Client: My target is the pyocin activator protein PrtN from Rhodobacterales, or possibly one domain of it: MNTFMMLMVAYNGKPDLDVKTVAVNHFNLTEGKFLKKVENQEIDLPVIRLEDASQKARRIIMLTDLAGFLDKKADEARRAMGR

The starting design is a 94-residue minibinder: SVSPALHREIKESFERMAKLFLREFYRQNPSGDPAVLRASFRELVEALAARYEKLTGDAAKAARLQKRFGALVPGVRNERDARRVVRDEIEAAR

Co-folded model of the target and the binder:
Amino acid sequence: MNTFMMLMVAYNGKPDLDVKTVAVNHFNLTEGKFLKKVENQEIDLPVIRLEDASQKARRIIMLTDLAGFLDKKADEARRAMGR
Amino acid sequence: SVSPALHREIKESFERMAKLFLREFYRQNPSGDPAVLRASFRELVEALAARYEKLTGDAAKAARLQKRFGALVPGVRNERDARRVVRDEIEAAR
């Protein structure tokens, strides 16, 4: 079962997640620290502002982007160990 | 025994998961090869049956659901078939 399918089941079929959820659950960071790392390009994960941009806290991450990020990090880790 | 409220939540969740699975499947497989669809869909419905047991605590219903899903996967040709299998079998599990 691939990363996307596992995340989909874990998140009950939600196609996107609030940034706070991702920061806490997958990075063990506060939302503010997570967003600063994304802004500084330390975390290569797209953060999307919805068209209702007047809501400062309303930022999301697509589940497919999170799955791709995790797969990329896993591949990098495996290459480092396989040397 | 599954309460009506829990059943409704499971049905809504599983149908949402099927919709998202299919959207992503066809994005990555534009041709929609039925053999590839069936292989991927088998993994989804096995996960759904396992999730059903976890949510309900009803191992007998979960095992029946898993068996029913397994019997129906070979007949799935397209998105409509896949959505119908999830919808109808979750409803029947009530």
């Amino acid at each position: 079962m691939n990363t996307f399918m596992m995340l989909m089941v874990a998140y009950n079929g939600k196609p996107d997640l609030d940034v706070k959820t991702v920061a806490v659950n997958h990075f063990n960071l506060t939302e503010g620290k997570f967003l600063k790392k994304v802004e500084n390009q330390e975390i290569d994960l797209p953060v999307i502002r919805l068209e209702d941009a007047s809501q400062k806290a309303r930022r999301i991450i697509m589940l497919t982007d999170l799955a791709g990020f995790l797969d990329k990090k896993a591949d990098e880790a495996r290459r480092a160990m396989g040397r | 025994s599954v309460s009506p409220a829990l059943h409704r939540e499971i049905k809504e969740s599983f149908e949402r998961m099927a919709k998202l699975f299919l959207r992503e499947f066809y994005r990555q497989n534009p041709s929609g090869d039925p053999a590839v669809l069936r292989a991927s869909f088998r993994e989804l419905v096995e996960a759904l049956a396992a999730r059903y047991e976890k949510l309900t605590g009803d191992a007998a219903k979960a095992a029946r659901l898993q068996k029913r899903f397994g019997a129906l996967v070979p007949g799935v040709r397209n998105e409509r078939d896949a959505r119908r299998v999830v919808r109808d079998e979750i409803e029947a599990a009530r």

What is the site like?

Consultant: It is largely hydrophobic. The target's helices present F4, M5, M8, V9 and T64, while its loops contribute M1, N2, N12, G13 and P15. The binder meets it with R16, M17, L20, F21 and E24 on helix 1, and E43, A47 and R51 on helix 2. All structures and binding effects here are computed, and only experiments could confirm them.

Client: What happens in the first round, with L44F in binder helix 2?

Consultant: It is expected to hurt. L44 only grazes target M5 and M8, and with the larger ring no reliable binding pose emerges, so the cause is unclear. The starting design remains the parent, the design on which the next mutation is made.

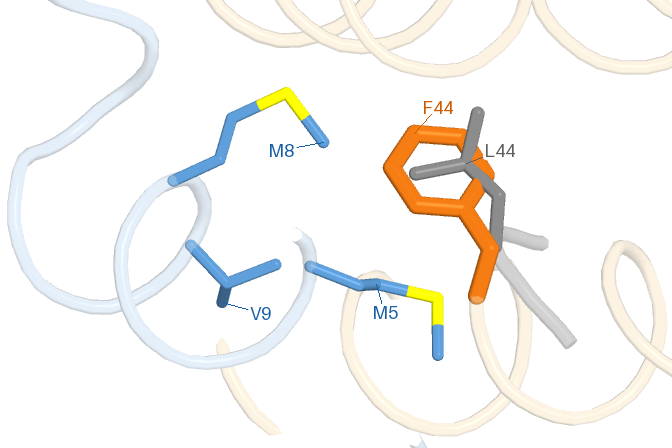
L44F near target M5, M8 and V9, with the old side chain gray, the new one orange and target residues blue. Only one of the repeated predictions is pictured each time, with dashes for its possible hydrogen bonds; only those that persist from model to model count as bonds in the text.

Client: And F21D, in helix 1?

Consultant: That is predicted to be very damaging. F21 rests against target M5 and M8, whereas the variant cannot be placed with confidence. A short, charged aspartate probably suits those greasy methionines poorly.

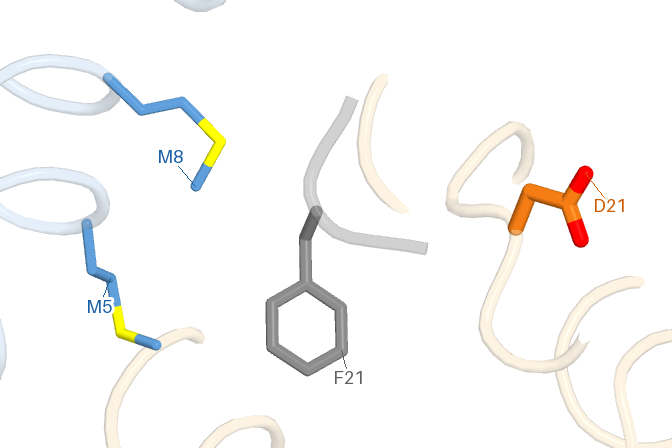
F21D laid onto the parent's pose, beside target M5 and M8.

Client: What about S13A, earlier in that helix?

Consultant: This variant is expected to be a much stronger binder, and it becomes the parent. Serine and alanine both merely brush target N12. Elsewhere, binder E43 gains hydrogen bonds to target N2 and binder E46 meets target M1, while binder M17 and F21 lose target N12 and M8, respectively. Alanine favors helices more than serine does, so it may steady helix 1 and adjust how the binder sits.

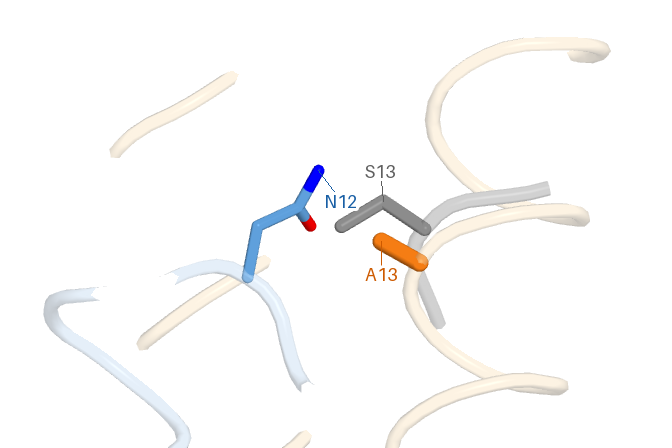
S13A beside target N12.

Client: How does R51D in helix 2 fare?

Consultant: It is computed to be highly unfavorable. R51 hydrogen-bonds to target N12 and the backbone of V9, and the variant has no dependable pose. Aspartate is probably too short to reach, and it cannot donate a hydrogen bond to a backbone carbonyl.

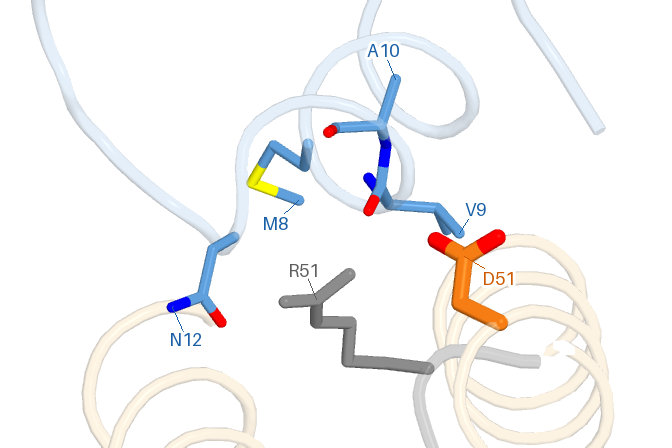
R51D laid onto the parent's pose, near target M8, V9, A10 and N12.

Client: What does S31G do, in a binder loop?

Consultant: It is expected to hurt badly. Neither residue keeps contact with the target, yet binder E43 loses target N2 and M5, while binder F21, S40 and L44 gain methionine contacts. Glycine may loosen the loop and shift the helices, though local contacts offer no explanation.

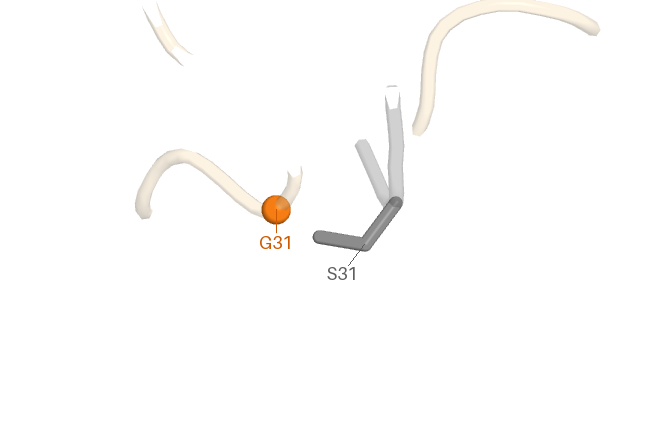
S31G, with no target residue close enough to draw.

Client: And A13L, in helix 1?

Consultant: A much weaker binder is expected. Leucine presses on target N12 more fully than alanine, and some other contacts appear, but binder M17 leaves target G13 and binder E43 loses its hydrogen bonds to target N2. Leucine also favors helices, so its bulk is the likelier problem.

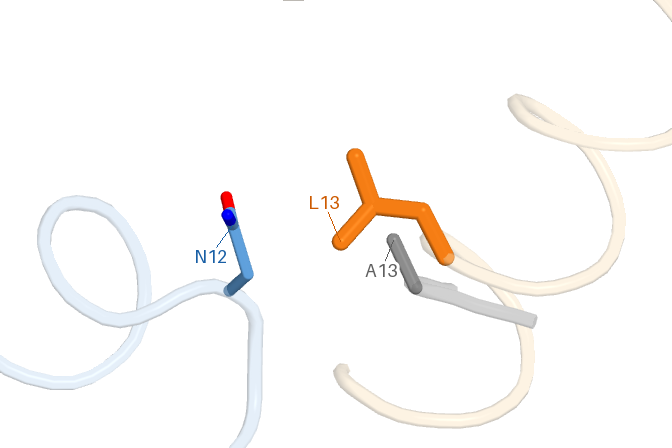
A13L beside target N12.

Client: What about A13P?

Consultant: Proline is predicted to be severely damaging. Alanine's light touch on target N12 gives way to an uncertain pose. Proline lacks the backbone hydrogen a helix needs and probably distorts helix 1.

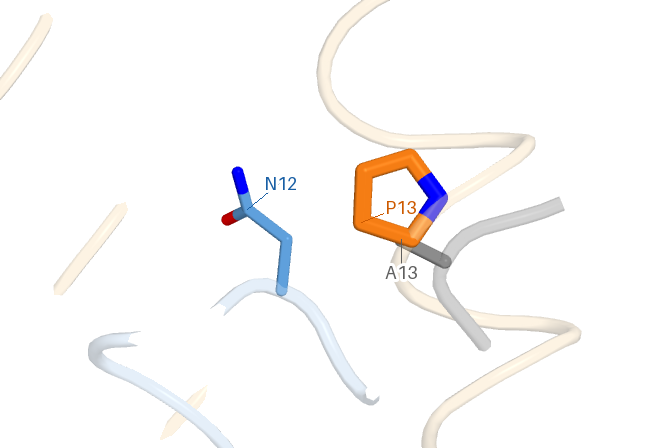
A13P beside target N12.

Client: How does R23K, further along helix 1, compare?

Consultant: It is predicted to be tolerated, with no real gain, so the parent stays. Arginine skims target P15 and M62, while lysine makes no lasting contact. Those glancing contacts seem to matter little.

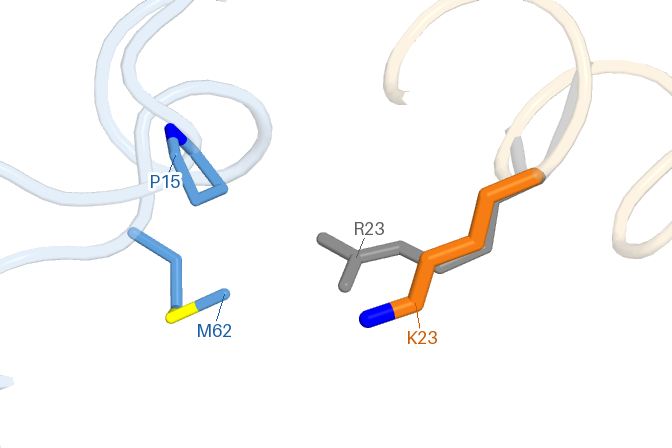
R23K near target P15 and M62.

Client: And L20Q, in the same helix?

Consultant: That mutation is computed to be strongly unfavorable. Glutamine still lies against target F4, M8 and P15, but its polar amide probably suits this hydrophobic patch less well than leucine. Despite some new packing elsewhere, binder E24 loses target T64, and binder E43 no longer hydrogen-bonds to target N2.

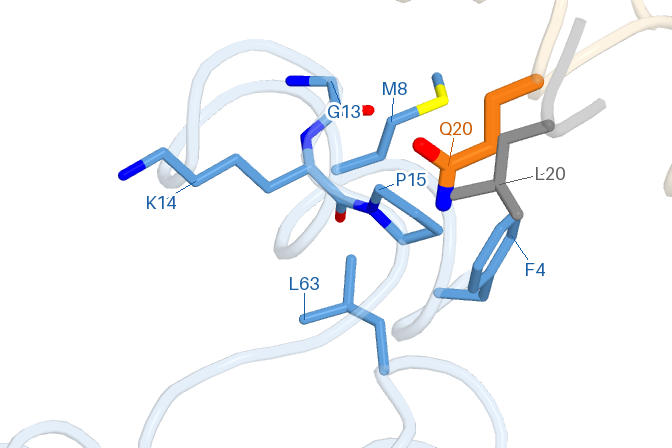
L20Q among target residues including F4, M8 and P15.

Client: What comes of R51L, in helix 2?

Consultant: It is predicted to be advantageous, and it joins S13A in the parent. Leucine gives up arginine's hydrogen bonds but still leans on target N12, while binder K54 takes over bonding to the backbone of target V9. Binder A13 and L44 settle against target N12 and M5, respectively, although binder M17 loses target V9 and binder E46 loses target M1. Leucine may supply packing that aspartate cannot, leaving the polar work to K54.

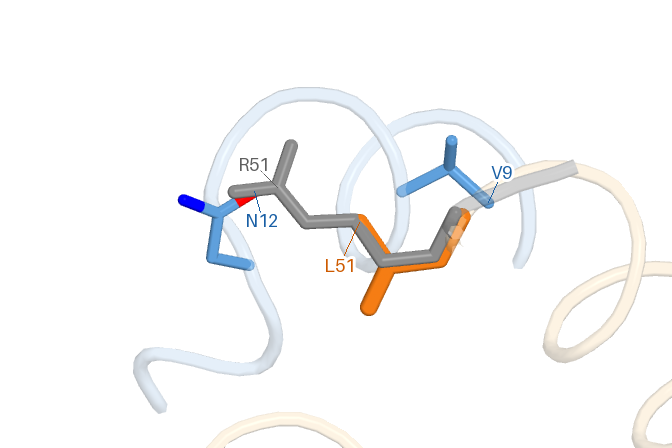
R51L beside target V9 and N12.

Client: What about M17F, in helix 1?

Consultant: It is expected to hurt considerably. M17 sits against target M8 and G13. Phenylalanine adds M5 and V9 to those, but binder E43 loses target M5 and its hydrogen bond to the N2 backbone. The rigid ring may gain its contacts at the expense of helix 2's fit.

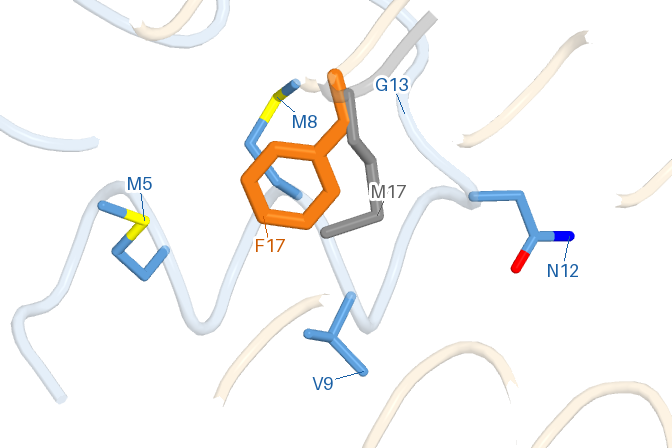
M17F among target M5, M8, V9, N12 and G13.

Client: And M17E?

Consultant: This is expected to be a far weaker binder. Where methionine covers target M8 and G13, glutamate yields no convincing pose. Its length is similar, so the cost of burying a charge is a plausible cause.

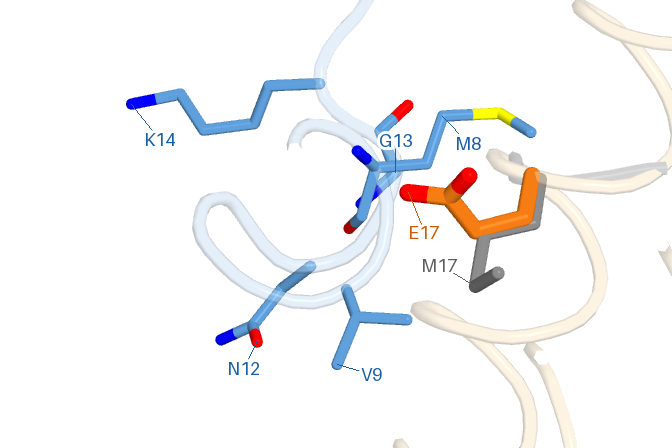
M17E laid onto the parent's pose, near target M8, V9, N12, G13 and K14.

Client: How does the neighboring mutation R16M do?

Consultant: It is computed to be very unfavorable. R16 hydrogen-bonds to the backbone of target N12 and lies over G13, and the variant's placement is uncertain. Methionine keeps much of the length but cannot make that bond, which suggests the charged tip matters.

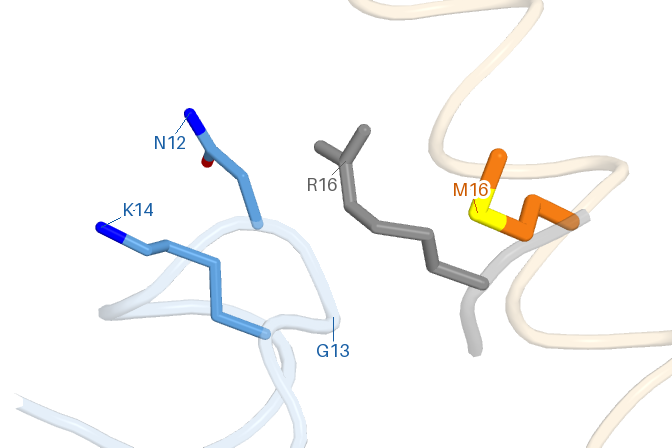
R16M laid onto the parent's pose, near target N12, G13 and K14.

Client: What about A47R, in helix 2?

Consultant: The prediction is that it is highly damaging. Alanine tucks against target M5, and no trustworthy pose is found with arginine. There is probably too little room for a long, charged side chain.

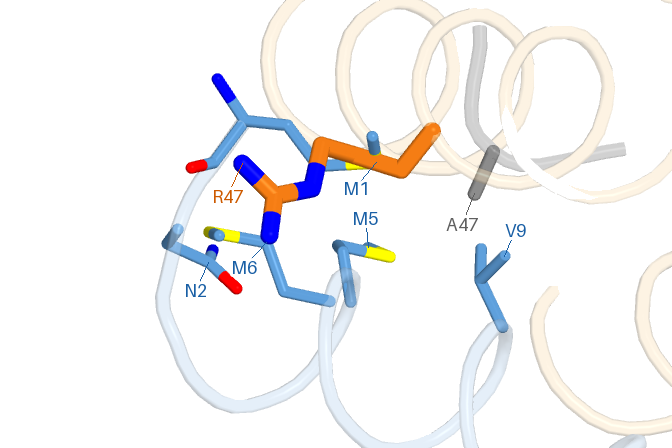
A47R laid onto the parent's pose, near target M1, N2, M5, M6 and V9.

Client: What does L44F do on the current parent?

Consultant: In this round it is predicted to be tolerated, with no advantage, and is not kept. L44 now rests on target M5. Phenylalanine reaches M8 as well, while binder A13 loses its packing against target N12. The contrast with the first round suggests that a mutation's effect depends on the rest of the binder.

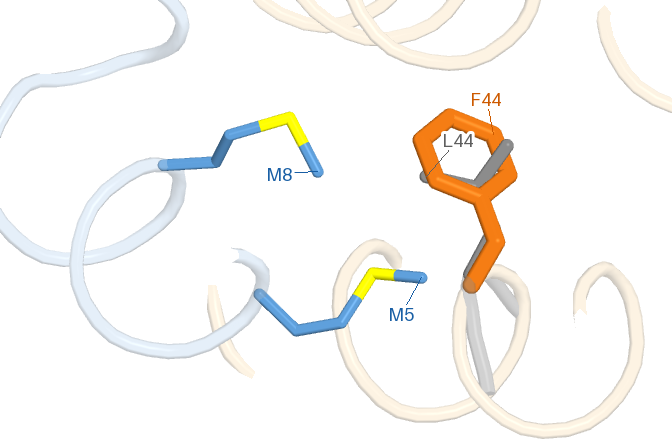
L44F beside target M5 and M8.

Client: And M17W, in helix 1?

Consultant: Tryptophan is expected to hurt greatly. Methionine's fit against target M8 and G13 is replaced by no reliable pose. Together with phenylalanine and glutamate, this points to a space suited to a slim, flexible, nonpolar side chain.

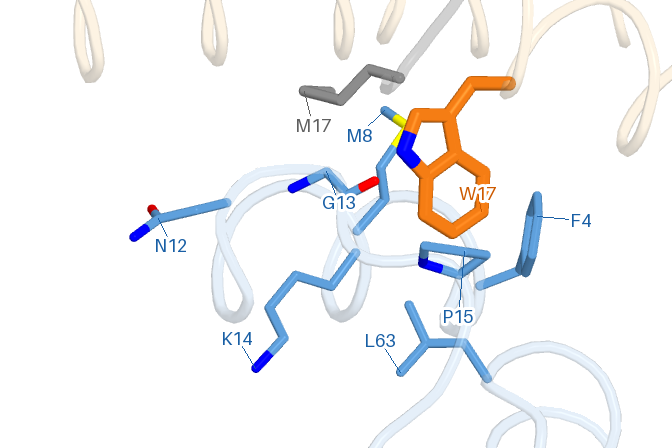
M17W among target residues including F4, M8, G13 and P15.

Client: What about T56S, in helix 2?

Consultant: It is computed to be neutral, and the parent is unchanged. Neither threonine nor serine holds a contact with the target, which fits the lack of effect.

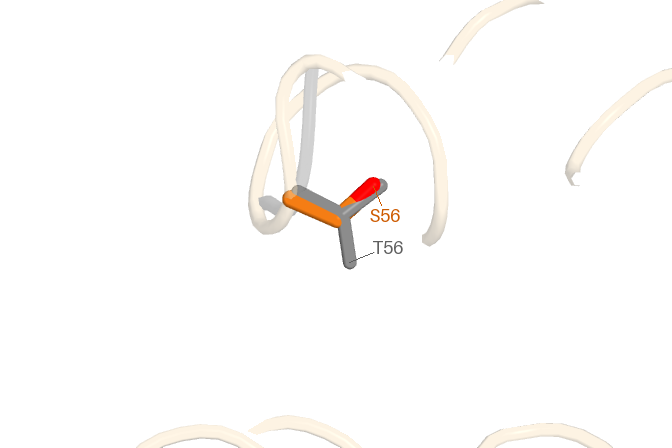
T56S, with no target residue close enough to draw.

Client: Which design comes out best overall?

Consultant: The one carrying S13A and R51L, which has a confidently predicted interface and is expected to be a much stronger binder than the start: SVSPALHREIKEAFERMAKLFLREFYRQNPSGDPAVLRASFRELVEALAALYEKLTGDAAKAARLQKRFGALVPGVRNERDARRVVRDEIEAAR

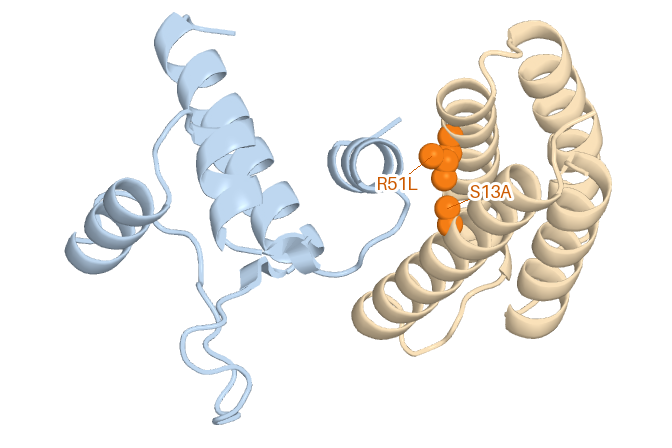
The final complex, with the target pale blue, the binder pale orange and the side chains changed by S13A and R51L as orange spheres.

Client: So what does this target want from a binder?

Consultant: The predictions favor a nonpolar center, with binder M17, L20, F21 and L44 covering target F4, M5, M8, G13 and P15. They prefer flexible methionine at binder position 17, small alanines at 13 and 47, and leucine at 51 against target N12. Around that center, the modelled hydrogen bonds run from binder R16 to the target's N12 backbone, from binder E43 to target N2, and from binder K54 to target N12 and the V9 and A10 backbone, though E43 and K54 are never mutated themselves.

In the binder, the predictions disfavor acidic residues at 17, 21 and 51, a polar amide at 20, aromatic rings at 17, bulk at 13 and 47, and methionine in place of R16. They also argue against proline at 13 and glycine at 31, so the shape of the scaffold probably matters even where it does not touch the target.